# Tuning a minibinder against an FHA domain-containing protein

The binder covers a surface made mostly of β-strands on an FHA domain-containing protein from *Cryobacterium zhongshanensis*. Exposed hydrophobic side chains sit there among polar and charged ones. All structures and changes in binding described here are computed, and none has been tested in the laboratory.

Target sequence: MEATRISARRARPWILETGDGVPVSLTSPVVFLGRNPAGSGEYPEAQLVAVADTGKTVSKSHARIELSNGVWTITDLRSTNGIVLIDGAGDERELVAGASALLTERFLLGELAARIFLES

Starting minibinder, 79 residues: QEVRAFAAASDPETGLYKVILEKEDISLAPHLAKKPSLKELGDTYELTFTDKDGKTQTYRAPKKEISEMVLQAIKEALQ

Backbone model:
Amino acid sequence: MEATRISARRARPWILETGDGVPVSLTSPVVFLGRNPAGSGEYPEAQLVAVADTGKTVSKSHARIELSNGVWTITDLRSTNGIVLIDGAGDERELVAGASALLTERFLLGELAARIFLES
Amino acid sequence: QEVRAFAAASDPETGLYKVILEKEDISLAPHLAKKPSLKELGDTYELTFTDKDGKTQTYRAPKKEISEMVLQAIKEALQ
């Protein structure tokens, strides 16, 4: 129930920005990302976030991200073009296909730039 | 023991801790009653925790592999 009343003052949402610049508030600890993502029965409360794929490099169901007490992980859902994690120095590494990793603030879904952060 | 990266989290409702280890994929330690500790040693971070059997486990990862977002989350969890 999105309308459950976690105190708005205390529940600062995580924000996802993608290359098109429209921020999305993340409302679930499990989020599916893609051009047209489908969830799964394993995660009945997952948020589905469709990203603008103007470069045509994002899979329908590309990644799943999961939050555990301030720590996000990302899982590649065997996307066609993969996931790149970008550290604070700008160094990139490609996630092994189908693998999970600790999420970085900046990352790529295929060639689509994304950024995740707490709303301040 | 060497891993690519790690994180730690706390659950304020239970008072328990969770350790997340990344080698090629993610693995999670069972929920822990004792607070893990984090040390900075040269170009590595070292995470130490007591596992469910009471044995001390120590994992090391290069500093560059622990993102600033993850490091902040660890520090907050271990406050």

The binder's first two strands lie against the target's Val71 and Leu102, with Ser68, Asn69 and Arg93 as polar neighbors. The binder loop after the second strand meets target residues Ala99 to Ala101, and the binder's helix rests on a patch around the target's Trp14. Each round applies one or more swaps to the best design so far.

## The binder's strands and loops

Round 1 tries S10F in the first strand, where Ser10 makes a backbone hydrogen bond to the target's Asn69. Predicted affinity falls sharply. Phe10 only grazes Asn69, the binder shifts, and contacts with the target's Ser100 and Glu105 disappear elsewhere. The bulky ring probably cannot be accommodated in the original arrangement: even a bond made through the backbone can depend on the side chain. The swap is dropped.

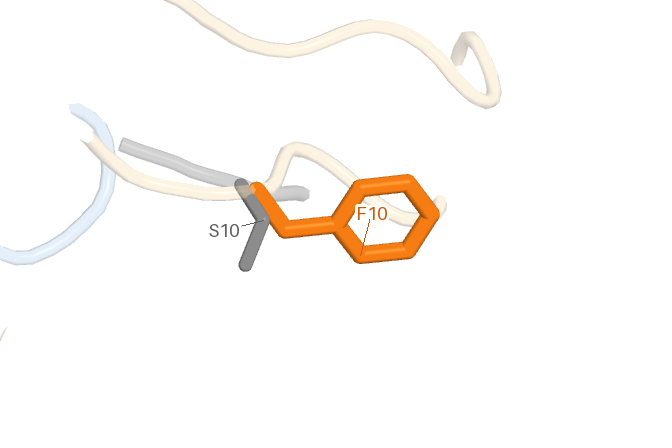
S10F, with the old side chain gray and the new one orange; target residues, blue in close-ups, are too distant to appear here. Throughout, dashed lines are the polar contacts of just the one model drawn; some don't hold up in repeat predictions, and the text doesn't count them.

Round 2 combines A7M, S10D and K18I. Besides Ser10, these replace Ala7, which rests against the target's Val71 and Leu102, and second-strand Lys18, which hydrogen-bonds to its Ser68. The variant is a much poorer predicted binder and is set aside. It cannot be placed reliably on the target, so there are no new contacts to read. Crowding at position 7 and loss of the lysine's bond are both plausible causes.

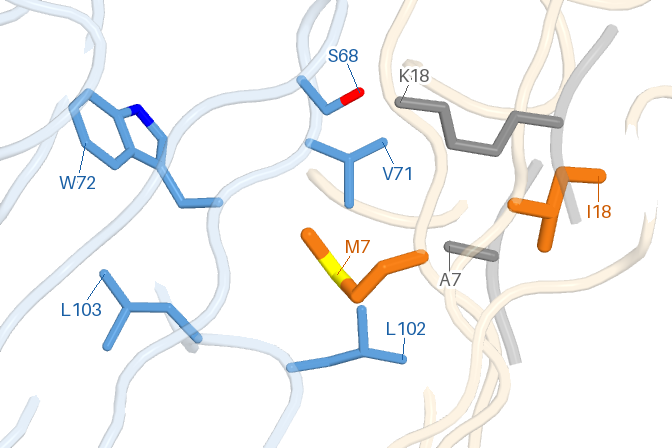
A7M and K18I, overlaid on the earlier pose beside target residues Ser68, Val71 and Leu102.

Round 3 brings A9I, E22R and E24Y. Glu22, in the second strand, forms a salt bridge with the target's Arg93, lies against Ala101 and hydrogen-bonds to the backbone of Leu102. The binder's Ala9 and Glu24 only brush the target, near Asn69 and Ala99 respectively. The calculation strongly disfavors the set and finds no dependable pose. Arginine at 22 would face Arg93 with a like charge, a likely penalty, though the other swaps may contribute.

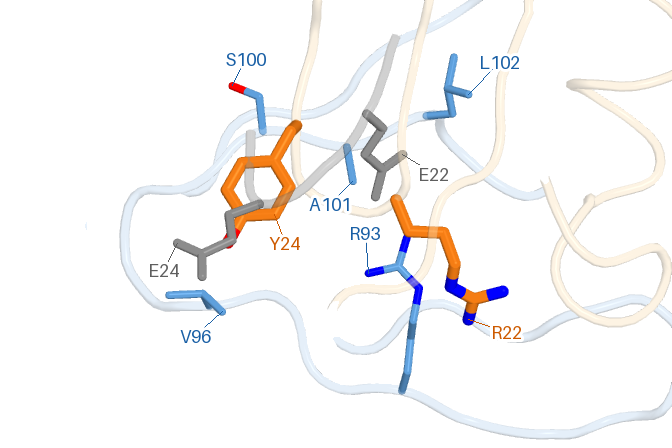
E22R and E24Y on the earlier pose, with target residues Arg93, Ala101 and Leu102.

Round 4 makes the single swap D11N, at a first-strand aspartate that lightly touches the target's Asn69. The design is predicted to bind much more weakly, and its placement becomes uncertain. Asparagine keeps roughly the same shape while removing the negative charge, but the faint original contact does not explain so large a loss.

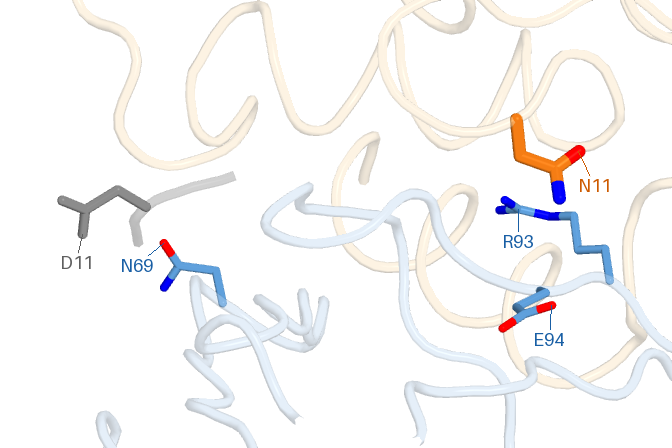
D11N superimposed on the earlier pose, with target residues Asn69, Arg93 and Glu94.

Round 5 takes E24Y alone, in the loop where Glu24 skims the target's Ala99. Predicted affinity is far lower, with no trustworthy pose, and the contacts offer no clear reason. Because this swap is damaging by itself, the loss in round 3 cannot simply be assigned to the charge reversal at binder position 22.

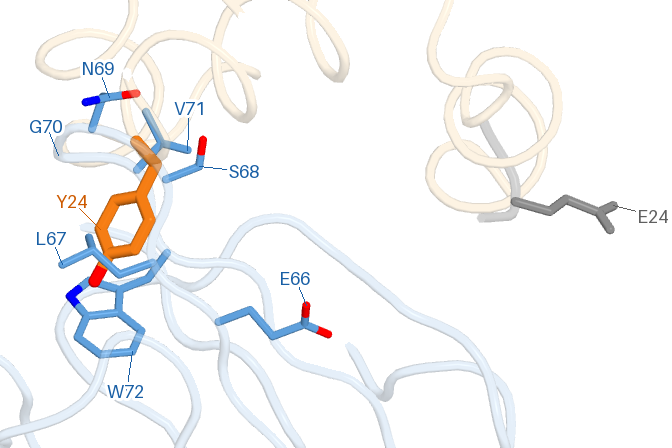
E24Y laid onto the earlier pose, with target residues Glu66 through Trp72.

Round 6 tests A7W, exchanging the methyl group that meets the target's Val71 and Leu102 for an indole ring. Predicted affinity drops steeply, and no reliable complex emerges. Hydrophobic surfaces often welcome larger side chains, but only where there is room. Together with the methionine in round 2, this suggests that the strand lies too close to the target here to take extra bulk.

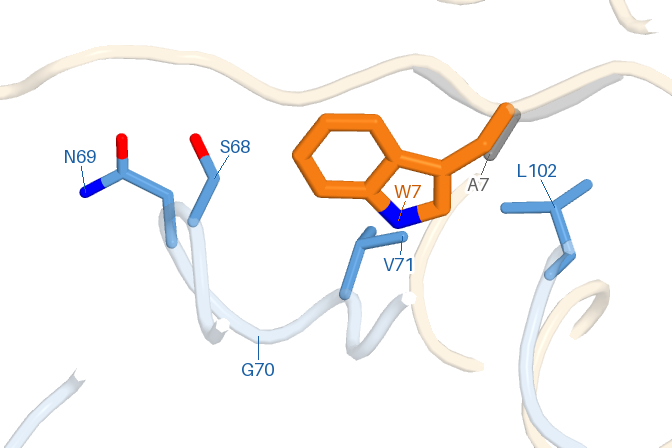
A7W on the earlier pose, near target residues Asn69, Val71 and Leu102.

Round 7 joins D11I with the loop swaps K64V and E65D. The old residues make only glancing contact with the target: Asp11 with Asn69, Lys64 with Asp87, and Glu65 with Arg93. This is a far poorer predicted binder, with an unresolved pose. It shares the loss of Asp11 with round 4, which hints that the aspartate matters, although the loop swaps cannot be judged separately.

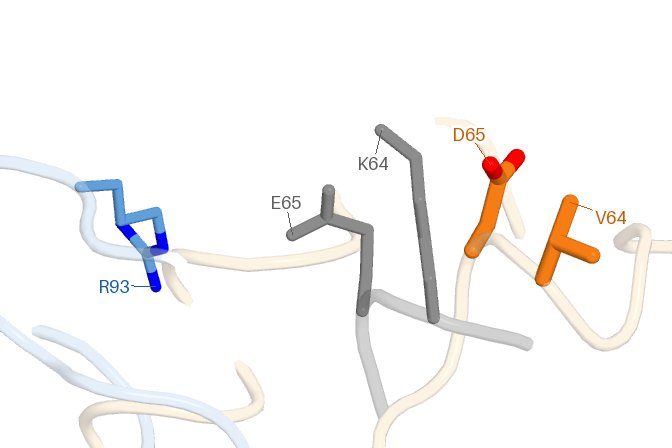
K64V and E65D overlaid on the earlier pose, with the target's Arg93.

Round 8 introduces D25H. In the starting design, this loop aspartate sits against the target's Ala99 and hydrogen-bonds to the backbone of Ser100. The swap is heavily disfavored by the calculation, which leaves the binder's position in doubt. A short carboxylate is well suited to accepting a backbone hydrogen bond, and histidine's ring may not reproduce that geometry.

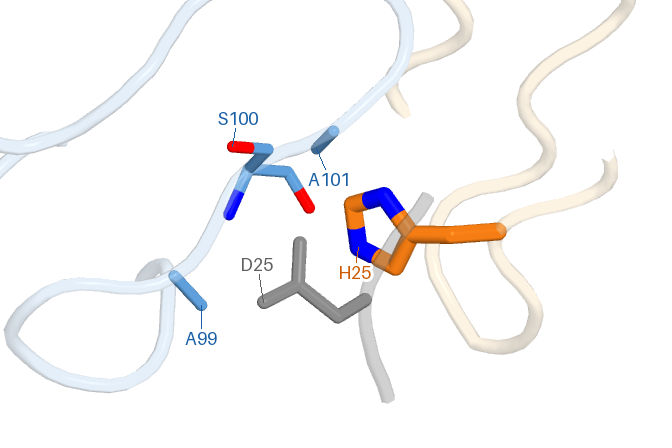
D25H on the earlier pose, next to target residues Ala99, Ser100 and Ala101.

Round 9 applies E22D, D25F and E65D. These alter Glu22's links to the target's Arg93 and Leu102, Asp25's bond to Ser100, and Glu65's slight contact with Arg93. Predicted affinity is much lower, and no pose is convincing. Aspartate keeps glutamate's charge but is one carbon shorter, so it may fall short of its partners, while phenylalanine cannot replace Asp25's side-chain bond. The starting sequence remains the best design so far.

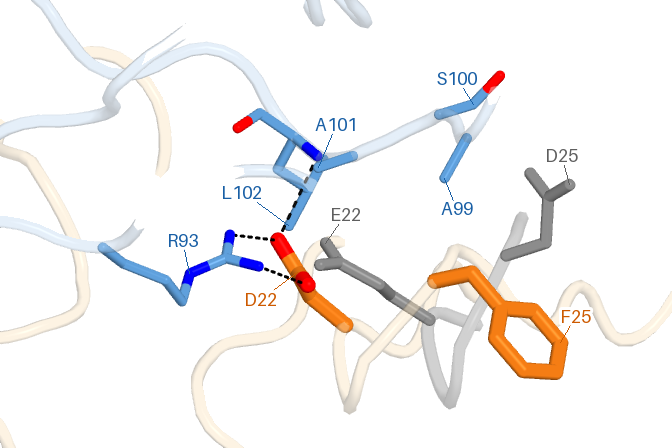
E22D and D25F, with target residues Arg93 and Ala99 through Leu102.

## The helix and the patch around the target's Trp14

Round 10 tries M69Y in the helix, where Met69 lies against the target's Trp14, Leu103, Thr104, Glu105 and Ile116. The variant is predicted to bind more tightly and becomes the best design so far.

Tyr69 keeps contact with the target's Trp14, Leu103 and Glu105, reaches Val71 and Trp72, and hydrogen-bonds to the backbones of Trp72 and Leu103. The likely advantage is that its ring covers hydrophobic surface while its hydroxyl can pair with backbone groups, which methionine does poorly. Elsewhere, the binder's Ala9 settles against the target's Asn69, while Lys18 loses its bond to target Ser68 and Ile20 its contact with target Val71. A favorable swap can thus give up some contacts while gaining others.

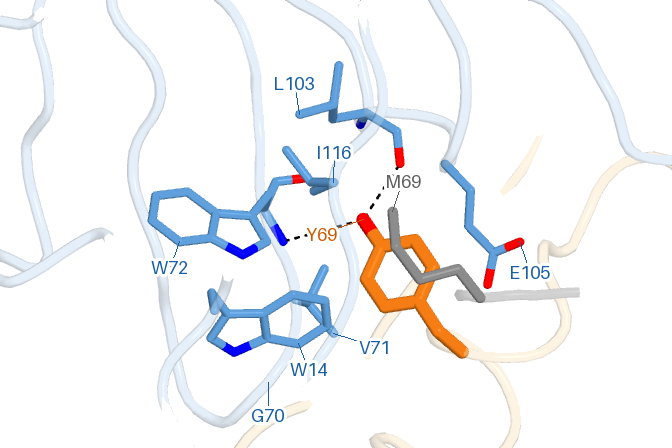
M69Y among target residues Trp14, Val71, Trp72, Leu103 and Glu105.

## The strands and loop around the target's Leu102

Round 11 adds R4Q, F6W and I20V to the Tyr69 design. The binder's Arg4 leans on the target's Arg93 despite their shared positive charge, while Phe6 and Ile20 just reach its Leu102. Predicted affinity falls a long way, and the binder has no well-defined placement. Removing a like-charge pair might seem helpful, but any benefit could be outweighed by lost packing or the other strand swaps. None is kept.

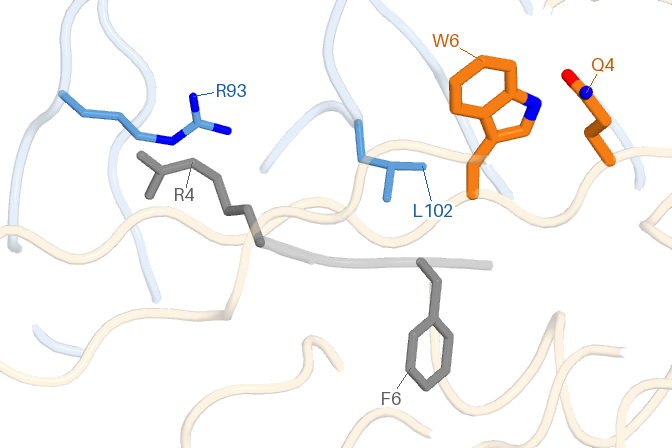
F6W and R4Q superimposed on the earlier pose, with target residues Arg93 and Leu102.

Round 12 consists of R4K, E22M and I26V. Arg4 and Glu22 both meet the target's Arg93, and loop residue Ile26 rests on its Ala101. The calculation strongly disfavors this design and cannot settle on a pose. Methionine is about as long as glutamate but lacks the carboxylate, so losing the salt bridge and backbone bond is a reasonable suspect, though not an isolated one.

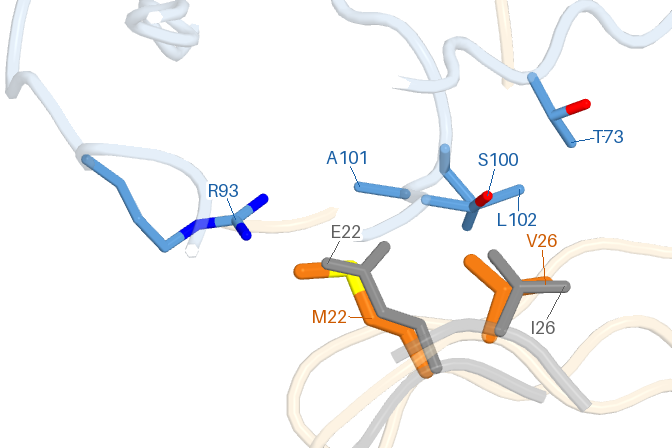
I26V and E22M, with target residues Arg93, Ser100, Ala101 and Leu102.

Round 13 replaces a cluster of acidic residues through E22F, E24R and D25N. Glu22 still holds the target's Arg93 and Leu102, but in the Tyr69 design neither Glu24 nor Asp25 touches the target consistently. The variant is predicted to bind far more weakly, with no dependable pose. Every replacement of Glu22 has accompanied a large loss, which fits a need for both its charge and its reach, although each came with other swaps.

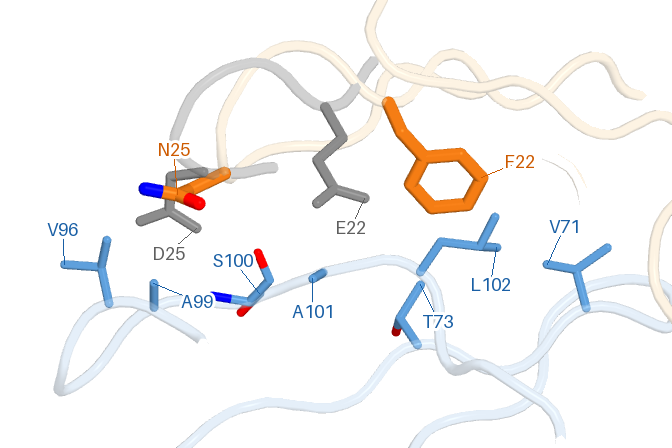
E22F and D25N, with target residues Val71, Thr73 and Ala99 through Leu102.

Round 14 tests F6N, D11L and E24F. Phe6 and Asp11 graze the target's Leu102 and Asn69 respectively, and Glu24 has no lasting partner. The result is a much poorer predicted binder whose position is unclear. Such sparse contacts explain little, but single swaps at binder positions 11 and 24 were already costly. The design carrying only M69Y stays in place.

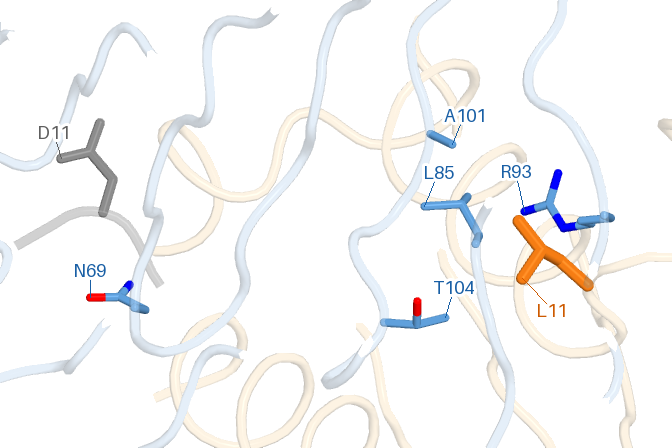
D11L laid onto the earlier pose, with target residues including Asn69, Arg93 and Ala101.

## The helix, strands and loop together

Round 15 combines A5N, I26G and Y69L. First-strand Ala5 brushes the target's Leu102, Ile26 lies on its Ala101, and Tyr69 bonds to its backbone beside Trp14. Predicted affinity is far lower, and the swaps are discarded.

Leu69 retains only the contact with the target's Trp14. Other interactions do appear between binder and target: Asn5 meets Leu102, Gly26 bonds backbone to backbone with Ser100, Lys18 regains Ser68, and Glu65 forms a salt bridge with Arg93. They apparently cannot make up for the tyrosine's lost packing and hydrogen bonds, though asparagine in a strand and flexible glycine in a loop may carry costs of their own.

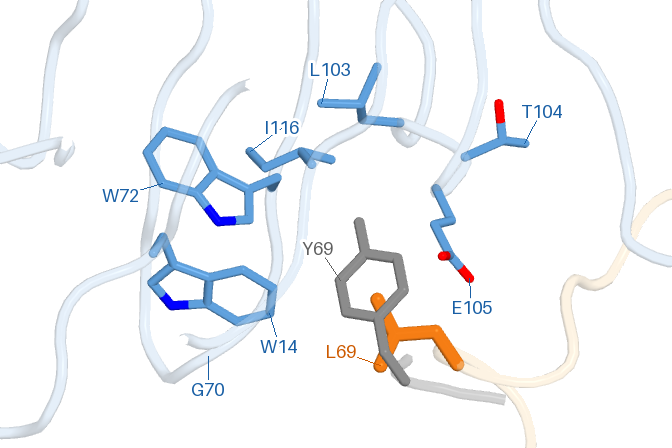
Y69L, with target residues Trp14, Trp72, Leu103 and Glu105.

Round 16 brings I20W, I26T and V70L. Second-strand Ile20 and helix residue Val70 only skim the target's Leu102 and Val71 respectively, while Ile26 rests on its Ala101. Predicted affinity rises, and all three swaps are kept.

Trp20 now covers the target's Ser68, Val71 and Leu102, and Leu70 also presses against Val71 and Leu102. Thr26 makes only faint contact with target Ser100. The binder's Lys18 hydrogen-bonds to Ser68 and Asn69, and its Leu28 gains contact with Leu102. The larger side chains probably fill space left open around the hydrophobic pair, but no single swap can be credited.

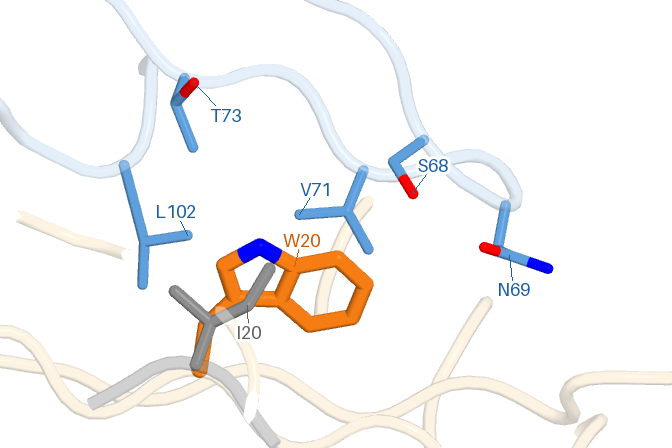
I20W beside target residues Ser68, Asn69, Val71 and Leu102.

## The whole interface

The best design overall comes from round 16. It carries I20W, I26T, M69Y and V70L, and is predicted to bind much more tightly than the start.

Final sequence: QEVRAFAAASDPETGLYKVWLEKEDTSLAPHLAKKPSLKELGDTYELTFTDKDGKTQTYRAPKKEISEYLLQAIKEALQ

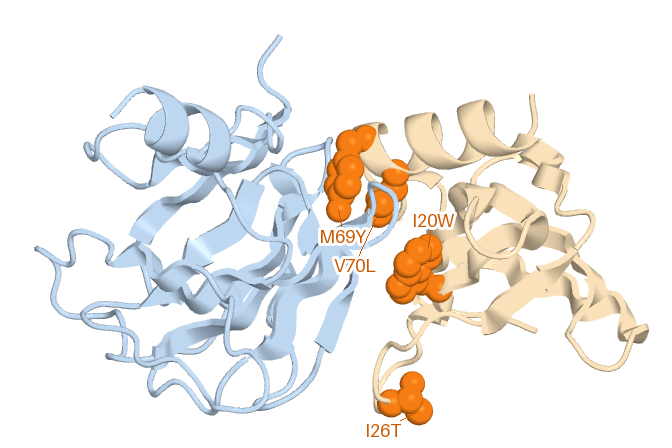
The final complex, with the target pale blue, the binder pale orange and the side chains that differ from the start as orange spheres.

The predictions favor a binder that surrounds the target's Val71 and Leu102 with side chains sized to the available space: small alanine at position 7 and, tested only together, larger tryptophan at 20 and leucine at 70, supported by Leu28. The clearest single preference is tyrosine at binder position 69, which combines aromatic packing near the target's Trp14 with hydrogen bonds to its backbone.

Around this center, the favored design keeps Glu22 reaching the target's Arg93 and the Leu102 backbone, Ser10 bonded to target Asn69, and Lys18 bonded to target Ser68 and Asn69. Its Lys64 and Glu65 form salt bridges with the target's Asp87 and Arg93 respectively.

The predictions argue against bulky rings at binder positions 7 and 10, histidine at 25 and, less directly, any replacement of Glu22 or leucine at 69. They also favor keeping the binder's Asp11 and Glu24, where single swaps sharply lower predicted affinity even though these residues hardly meet the target.